Designing a nanobody against holo-[acyl-carrier-protein] synthase

The target is bacterial holo-[acyl-carrier-protein] synthase, the enzyme that attaches the phosphopantetheine arm to acyl carrier protein. The binder is a 123-residue nanobody, numbered sequentially along its chain.

Target sequence: MVGVDLVEVGRIRDVASRFGDRFLKRVFTRRELEYCTGRRDPYPHLAARWAAKEAFVKALGAGFGRGIKWKDVELLPGGDRPYLVLSGRASELLGEGRAEVSISHTDSYAVAVVVIFPR

Starting nanobody: QVQLVESGGGLVQAGGSLRLSCAASGRTLSSYIIGWFRQAPGKERESVAAILGTGDITHYADSVKGRFTISRDNSKNTVYLQMNSLKPEDTAVYYCAAERLFSSSRPKEYDYWGQGTQVTVSS

Modelled complex:
Amino acid sequence: MVGVDLVEVGRIRDVASRFGDRFLKRVFTRRELEYCTGRRDPYPHLAARWAAKEAFVKALGAGFGRGIKWKDVELLPGGDRPYLVLSGRASELLGEGRAEVSISHTDSYAVAVVVIFPR
Amino acid sequence: QVQLVESGGGLVQAGGSLRLSCAASGRTLSSYIIGWFRQAPGKERESVAAILGTGDITHYADSVKGRFTISRDNSKNTVYLQMNSLKPEDTAVYYCAAERLFSSSRPKEYDYWGQGTQVTVSS
């Protein structure tokens, strides 16, 4: 099972400008925000986190809202590469499966690929 | 695919109130921004209010701030616009629209639009 998502960095800037920090705190975990805002330009990194959340739910064939919440899918920096931390409904639907993620971004776009390996 | 249907428009005297409804079908709106727009005759369509699909984060045009309230009923997949202290300048066709929160394919455009509902405020 595989999901991919491509996010325009300018899009996340536009939404944040309309809704302010309340939007960021609704979508991203404290740990995600701490990492991203520690960067010179946080928006490519925020876009990558969103792309990872979308790519994961696409890989499951599930959706956000009453199913999976945005914060249930957390992308954290790792030593060699970033990794997913799953909670709530996302963890329940994954079950005994394993999710792997890879990301890349430019100043303009971020991409995430999530592969789910069933048990 | 999302379908949007507006209702609640009508004729009202200045100072009065109306509540518009935007019922969505097809998909849960949690990953969407839902907005109300209006267009008066001879004018460009303008944004009035917007809400994140989660129902707690809103934005308003300066011309309606303090008078209009956008809200969502999570159980009914419906977004409301409560319009109080209406003025003749609020006369327009009001449209509900929805766009994906982070769509990569259509920057700055809403993906789905309703057919509109007329609001007329008489002096």

The target's site is mostly helical, with hydrophobic V15, F19, F23, V27, W50 and W70 alongside charged R11, D14, R18, R22 and R26. All structures and binding outcomes here are computed, and none has been checked by experiment. Each mutant is compared with the parent, the best design so far. Mutations are always in the binder.

Q: Binder T58 in CDR2 makes a backbone hydrogen bond to target R22, and Y110 in CDR3 grazes target R18. What follows from T to I at position 58 with Y to L at position 110?

A: Predicted binding weakens. The mutant has no reliable pose, so its contacts cannot be read, and neither mutation can be singled out.

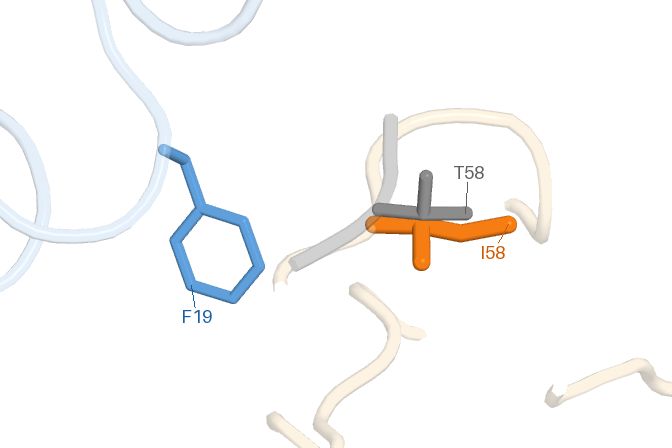
T to I at position 58 near target F19, with the old side chain gray, the new one orange and target residues blue. The close-ups each come from a single predicted structure, whose polar contacts are dashed; the text counts only contacts that most of the models share.

Q: Binder I57 rests against target F19, R22 and R26. Could I to A at position 57 cost some grip?

A: No, the modelled grip stays about the same, and the parent is kept. Alanine still reaches F19 and R22. Its contact with R26 goes, as does binder T54's hydrogen bond there, so both seem dispensable.

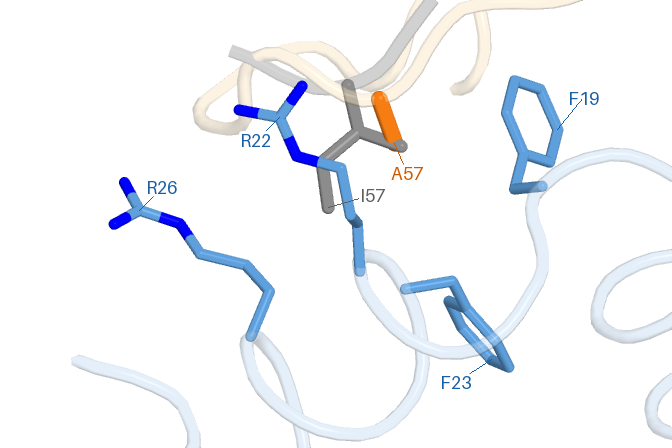
I to A at position 57, with target F19, R22, F23 and R26.

Q: Binder F102 in CDR3 sits against target I12, V15, F23 and W50. A colleague thinks F to R at position 102 binds more poorly. Is that true?

A: Yes, according to the prediction. No dependable pose emerges, plausibly because a charge replaces a ring that this parent needs to cover hydrophobic surface.

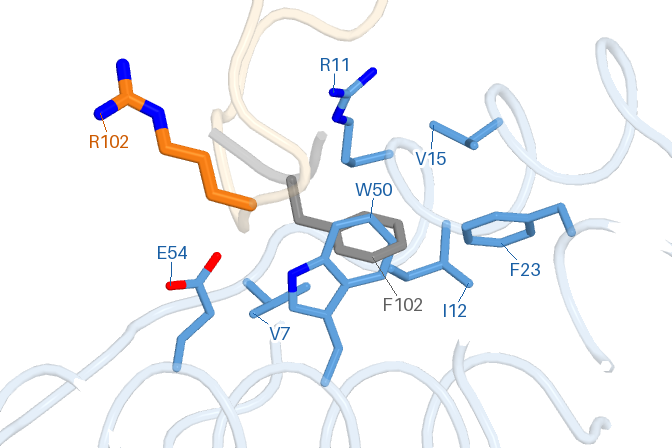
F to R at position 102, with target I12, V15, F23 and W50.

Q: Binder S31 in CDR1 only brushes target F64 and W70. Is S to L at position 31 affinity-enhancing, reducing or neutral?

A: Neutral in the prediction, so it is not kept. Leucine packs against both rings, but added contact here apparently brings little.

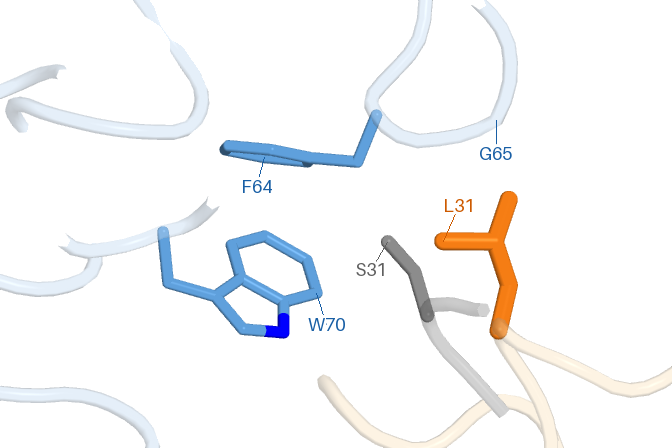
S to L at position 31, with target F64, G65 and W70.

Q: Binder G55 in CDR2 has no lasting contact with the target. What does G to F at position 55 do to binding?

A: Predicted binding strengthens, and this mutant becomes the parent. The pose shifts, and the ring nestles among target F23, R26, V27 and W70. Binder I57 gains F23, while I33 leaves V15 and T54 leaves R26 and W70. Filling a largely hydrophobic pocket probably outweighs those losses.

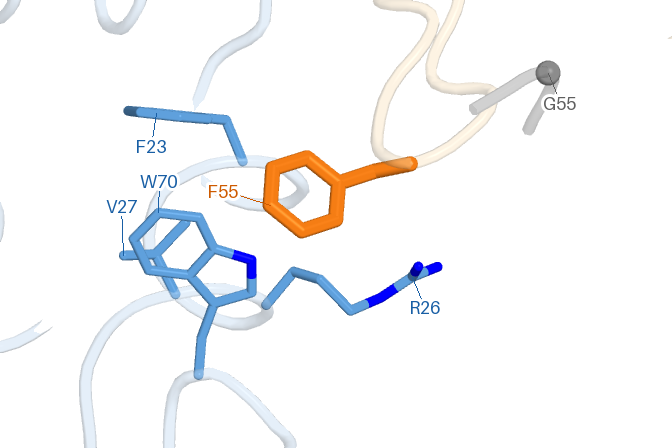
G to F at position 55, with target F23, R26, V27 and W70 and the old binder laid onto the new pose.

Q: Binder T58 now scarcely meets target F19 and R22, while E99 in CDR3 forms salt bridges with target R11 and R18. Could T to S at position 58 with E to Y at position 99 loosen the grip?

A: Yes, the computed grip loosens. Serine's backbone bonds to R22, and tyrosine packs on R11 but cannot form salt bridges. Other CDR3 residues pick up R11 as binder L101 loses its backbone bond there. The missing acid is a likely cause, though the pair hides each mutation's share.

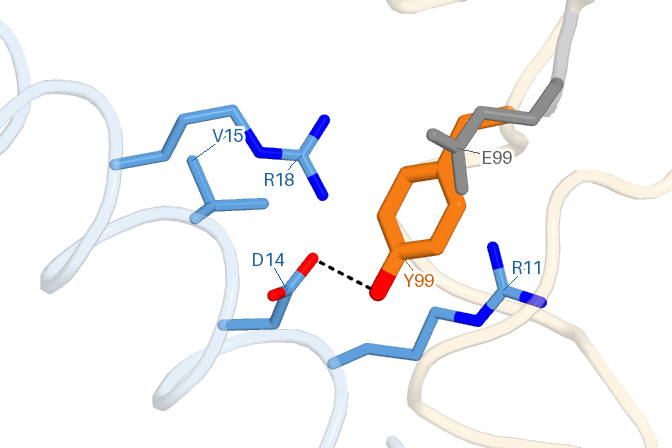
E to Y at position 99, with target R11, D14, V15 and R18.

Q: Binder E109 in CDR3 makes no steady target contact. Is my colleague right to expect poorer binding from E to R at position 109?

A: No, the mutant is predicted to bind more strongly and becomes the parent. Arginine forms a salt bridge with target D14 and lies against R18. The new charge pair seems worth the nearby like charge.

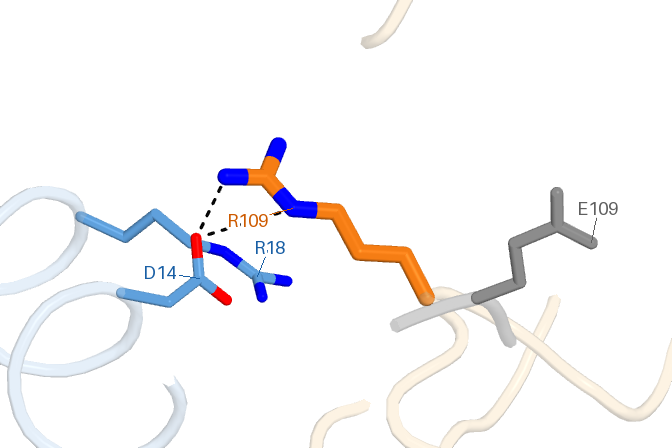
E to R at position 109, with target D14 and R18.

Q: Binder E99 bridges target R11 and R18, close to the like-charged D14. How would you categorise E to D at position 99?

A: Affinity-reducing, by prediction. Aspartate keeps only the R11 bridge, and binder L101 loses its backbone bond to R11. Being one carbon shorter, it probably cannot span both arginines.

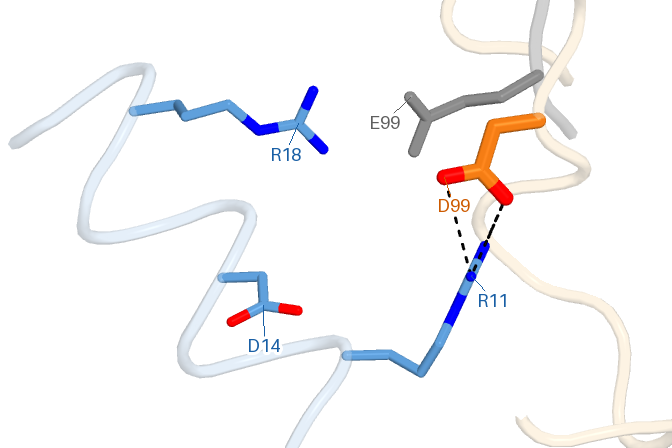
E to D at position 99, with target R11, D14 and R18.

Q: Binder H59 in CDR2 leans on target F19. What consequence does H to N at position 59 have?

A: Modelled binding becomes stronger, giving a new parent. Asparagine hydrogen-bonds to the backbone of target R18, as histidine did in the starting design. The small amide may suit the shifted pose better.

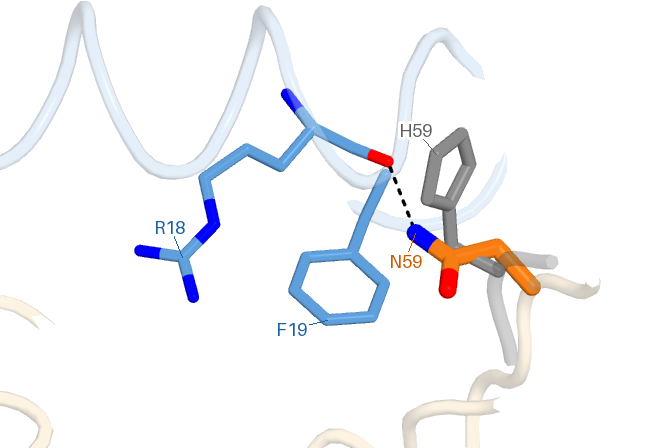
H to N at position 59, with target R18 and F19.

Q: Binder F55 now touches target F23, R26, V27, W50 and W70, with a backbone hydrogen bond to R26. Could F to Y at position 55 cost grip?

A: Yes, the predicted grip loosens sharply. Tyrosine holds R26 and hydrogen-bonds to W70, but loses F23, V27 and W50. The pocket seems to accommodate a hydroxyl poorly.

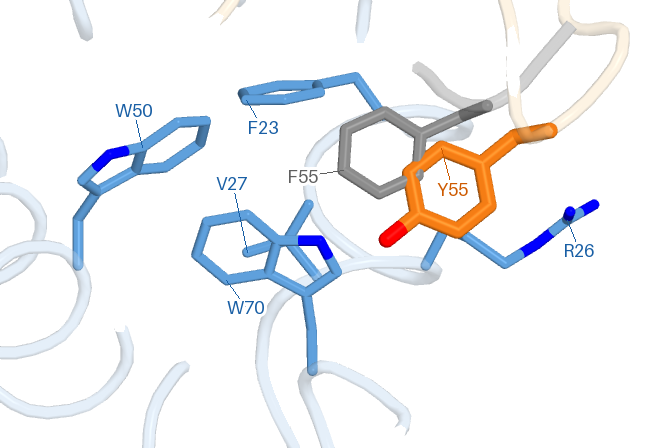
F to Y at position 55, with target F23, R26, V27, W50 and W70.

Q: In this parent, binder F102 contacts target R11, I12 and W50. Does F to R at position 102 bind more poorly here, as my colleague suspects?

A: No, computed binding is comparable, and the parent stays. Arginine hardly reaches R11, while binder P107 gains contact with it. With F55 now covering F23 and W50, the binder may rely less on position 102 than before.

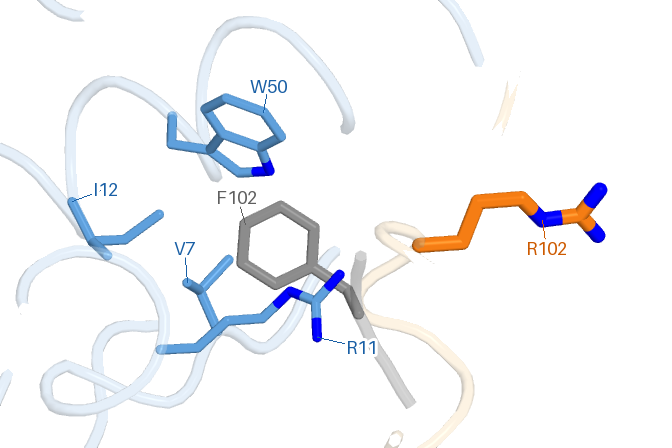
F to R at position 102, with target V7, R11, I12 and W50.

Q: Binder F55 fills the pocket of target F23, R26, V27, W50 and W70. Does F to Q at position 55 enhance affinity, reduce it or leave it alone?

A: It greatly reduces predicted affinity. Glutamine touches only R26 and W70, and binder L101 slips off V15. A flexible polar chain is probably a poor substitute for the ring.

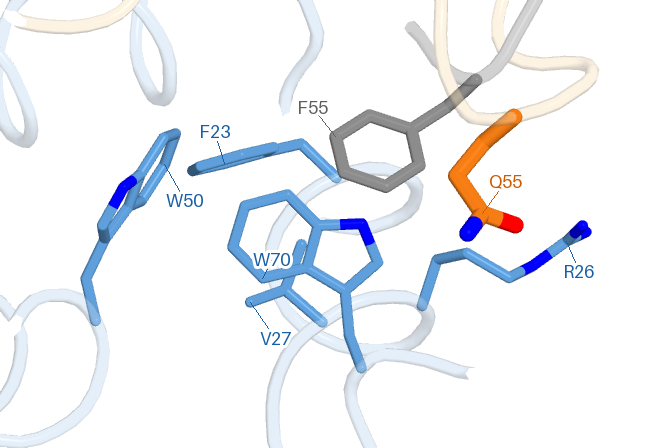
F to Q at position 55, with target F23, R26, V27, W50 and W70.

Q: Binder F102 lies against target R11, I12 and W50. What happens with F to N at position 102?

A: Predicted binding is essentially unchanged, so the parent stands. Asparagine trades that packing for a hydrogen bond to target E54, again suggesting that this position has become tolerant.

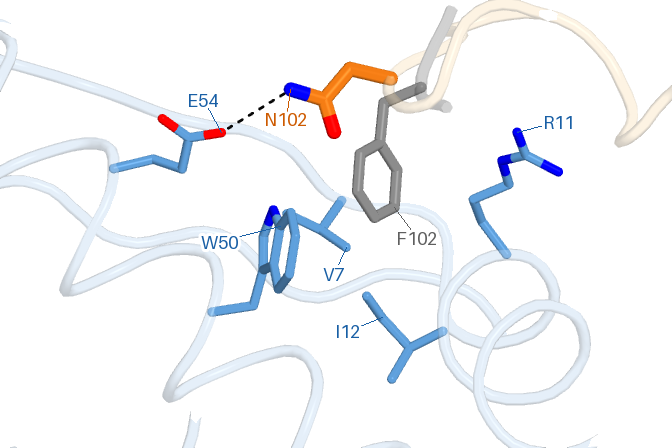
F to N at position 102, with target R11, I12, W50 and E54.

Q: Binder I33 in CDR1 packs against target F19. Might I to E at position 33 weaken the hold?

A: Yes, the modelled hold is far weaker. Glutamate keeps F19 and bridges target R11 and R18, but binder E99 loses R18 and R100 loses its backbone bond to R11. The new acid probably competes with E99 while placing charge beside a hydrophobic ring.

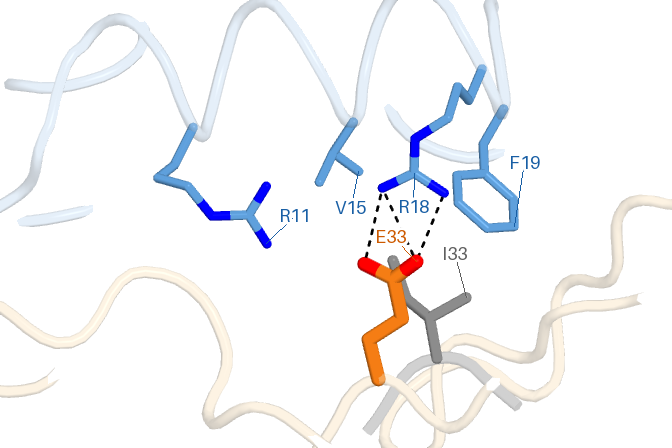
I to E at position 33, with target R11, V15, R18 and F19.

Q: Binder L52 in CDR2 meets target F19 and F23. My colleague expects poorer binding from L to Y at position 52. Do you agree?

A: Yes, the prediction backs your colleague. Tyrosine keeps both contacts and adds V15, so the contacts do not explain the loss. Its bulk or hydroxyl may fit badly.

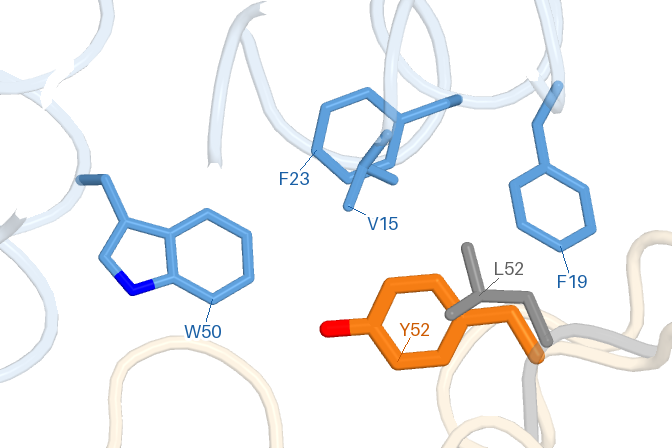
L to Y at position 52, with target V15, F19, F23 and W50.

Q: Binder I51 skims target F19, and F55 occupies its pocket beside target R26. How would you class I to Y at position 51 with F to S at position 55?

A: Strongly affinity-reducing in the model. Tyrosine also just skims F19, while serine retains only R26. The emptied pocket is the likely cause, although the mutation at 51 is not tested alone.

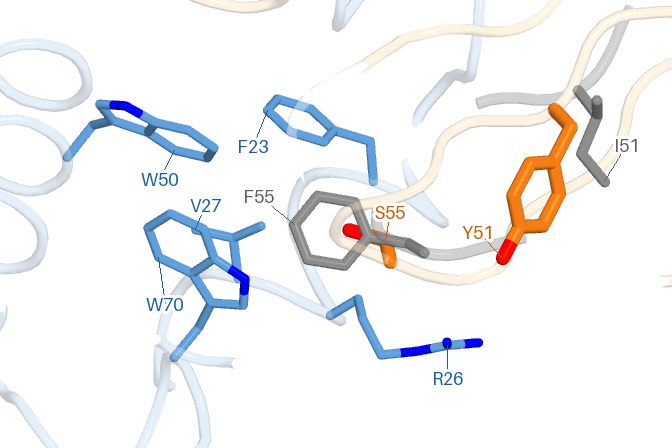
F to S at position 55 and I to Y at position 51, with target F23, R26, V27, W50 and W70.

Q: Binder L52 and I57 both touch target F19 and F23, and I57 also reaches R22 and R26. What results from L to I at position 52 with I to V at position 57?

A: Predicted binding strengthens, and both mutations pass into the parent. Each position keeps the same partners, so the contacts offer no explanation. The pair may simply fit more snugly.

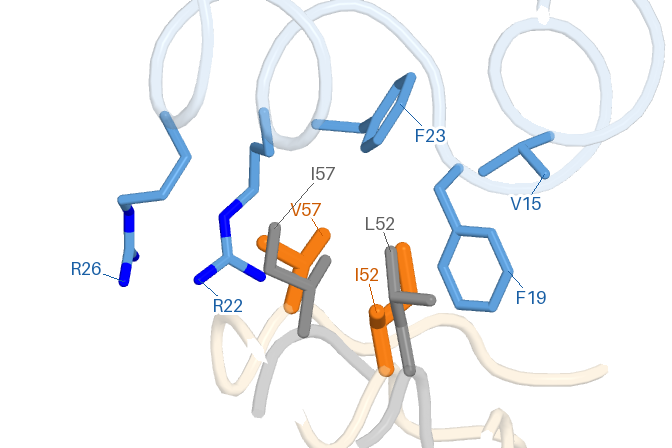
I to V at position 57 and L to I at position 52, with target V15, F19, R22, F23 and R26.

Q: Binder F55 reaches target F23, R26, V27, W50 and W70, while R109 bridges target D14 and lies on R18. Could F to Y at position 55 with R to H at position 109 cost grip?

A: Yes, the computed grip is much looser. Tyrosine hydrogen-bonds to W70 and keeps F23, R26 and V27, but again misses W50. Histidine touches D14 without a salt bridge. Both may contribute, though tyrosine alone was already very costly.

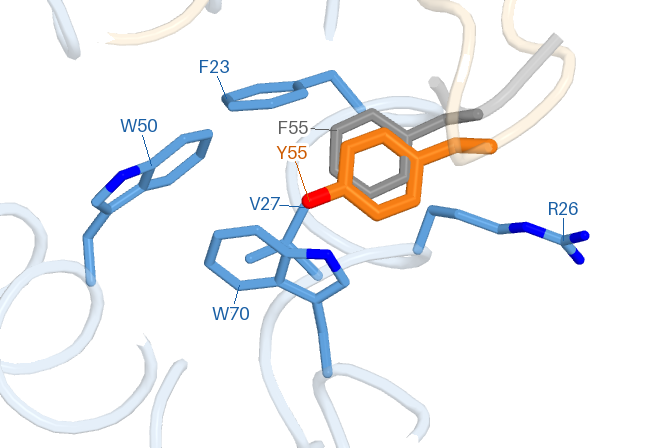
F to Y at position 55, with target F23, R26, V27, W50 and W70.

The best design carries I52, F55, V57, N59 and R109. It has a confidently modelled interface and is predicted to bind far better than the starting nanobody.

Final nanobody: QVQLVESGGGLVQAGGSLRLSCAASGRTLSSYIIGWFRQAPGKERESVAAIIGTFDVTNYADSVKGRFTISRDNSKNTVYLQMNSLKPEDTAVYYCAAERLFSSSRPKRYDYWGQGTQVTVSS

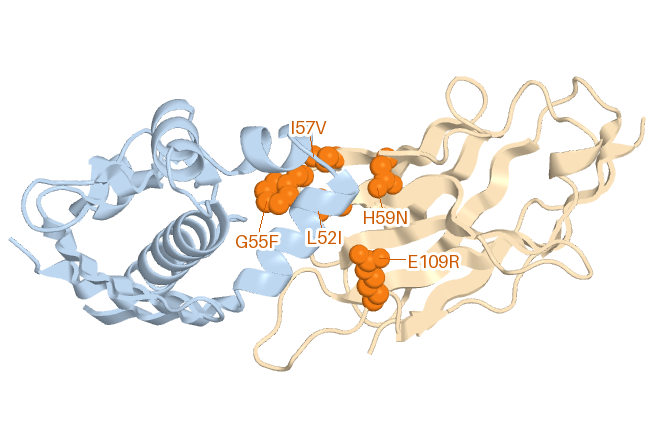
The final complex, with the target pale blue, the binder pale orange and side chains that differ from the start as orange spheres.

The predictions favor, above all, phenylalanine at binder position 55, in the pocket formed by target F23, R26, V27, W50 and W70. Around target F19 they favor compact aliphatic side chains at binder positions 33, 52 and 57, with asparagine at 59 bonding to the target's R18 backbone. On the charged side, they favor glutamate at 99 to span target R11 and R18, and arginine at 109 to pair with target D14.

They disfavor polar replacements at 55, even tyrosine, as well as a shorter acid at 99, a competing acid at 33 and tyrosine at 52. Position 102 tolerates polar residues in the later parent, but arginine there is costly in the starting design.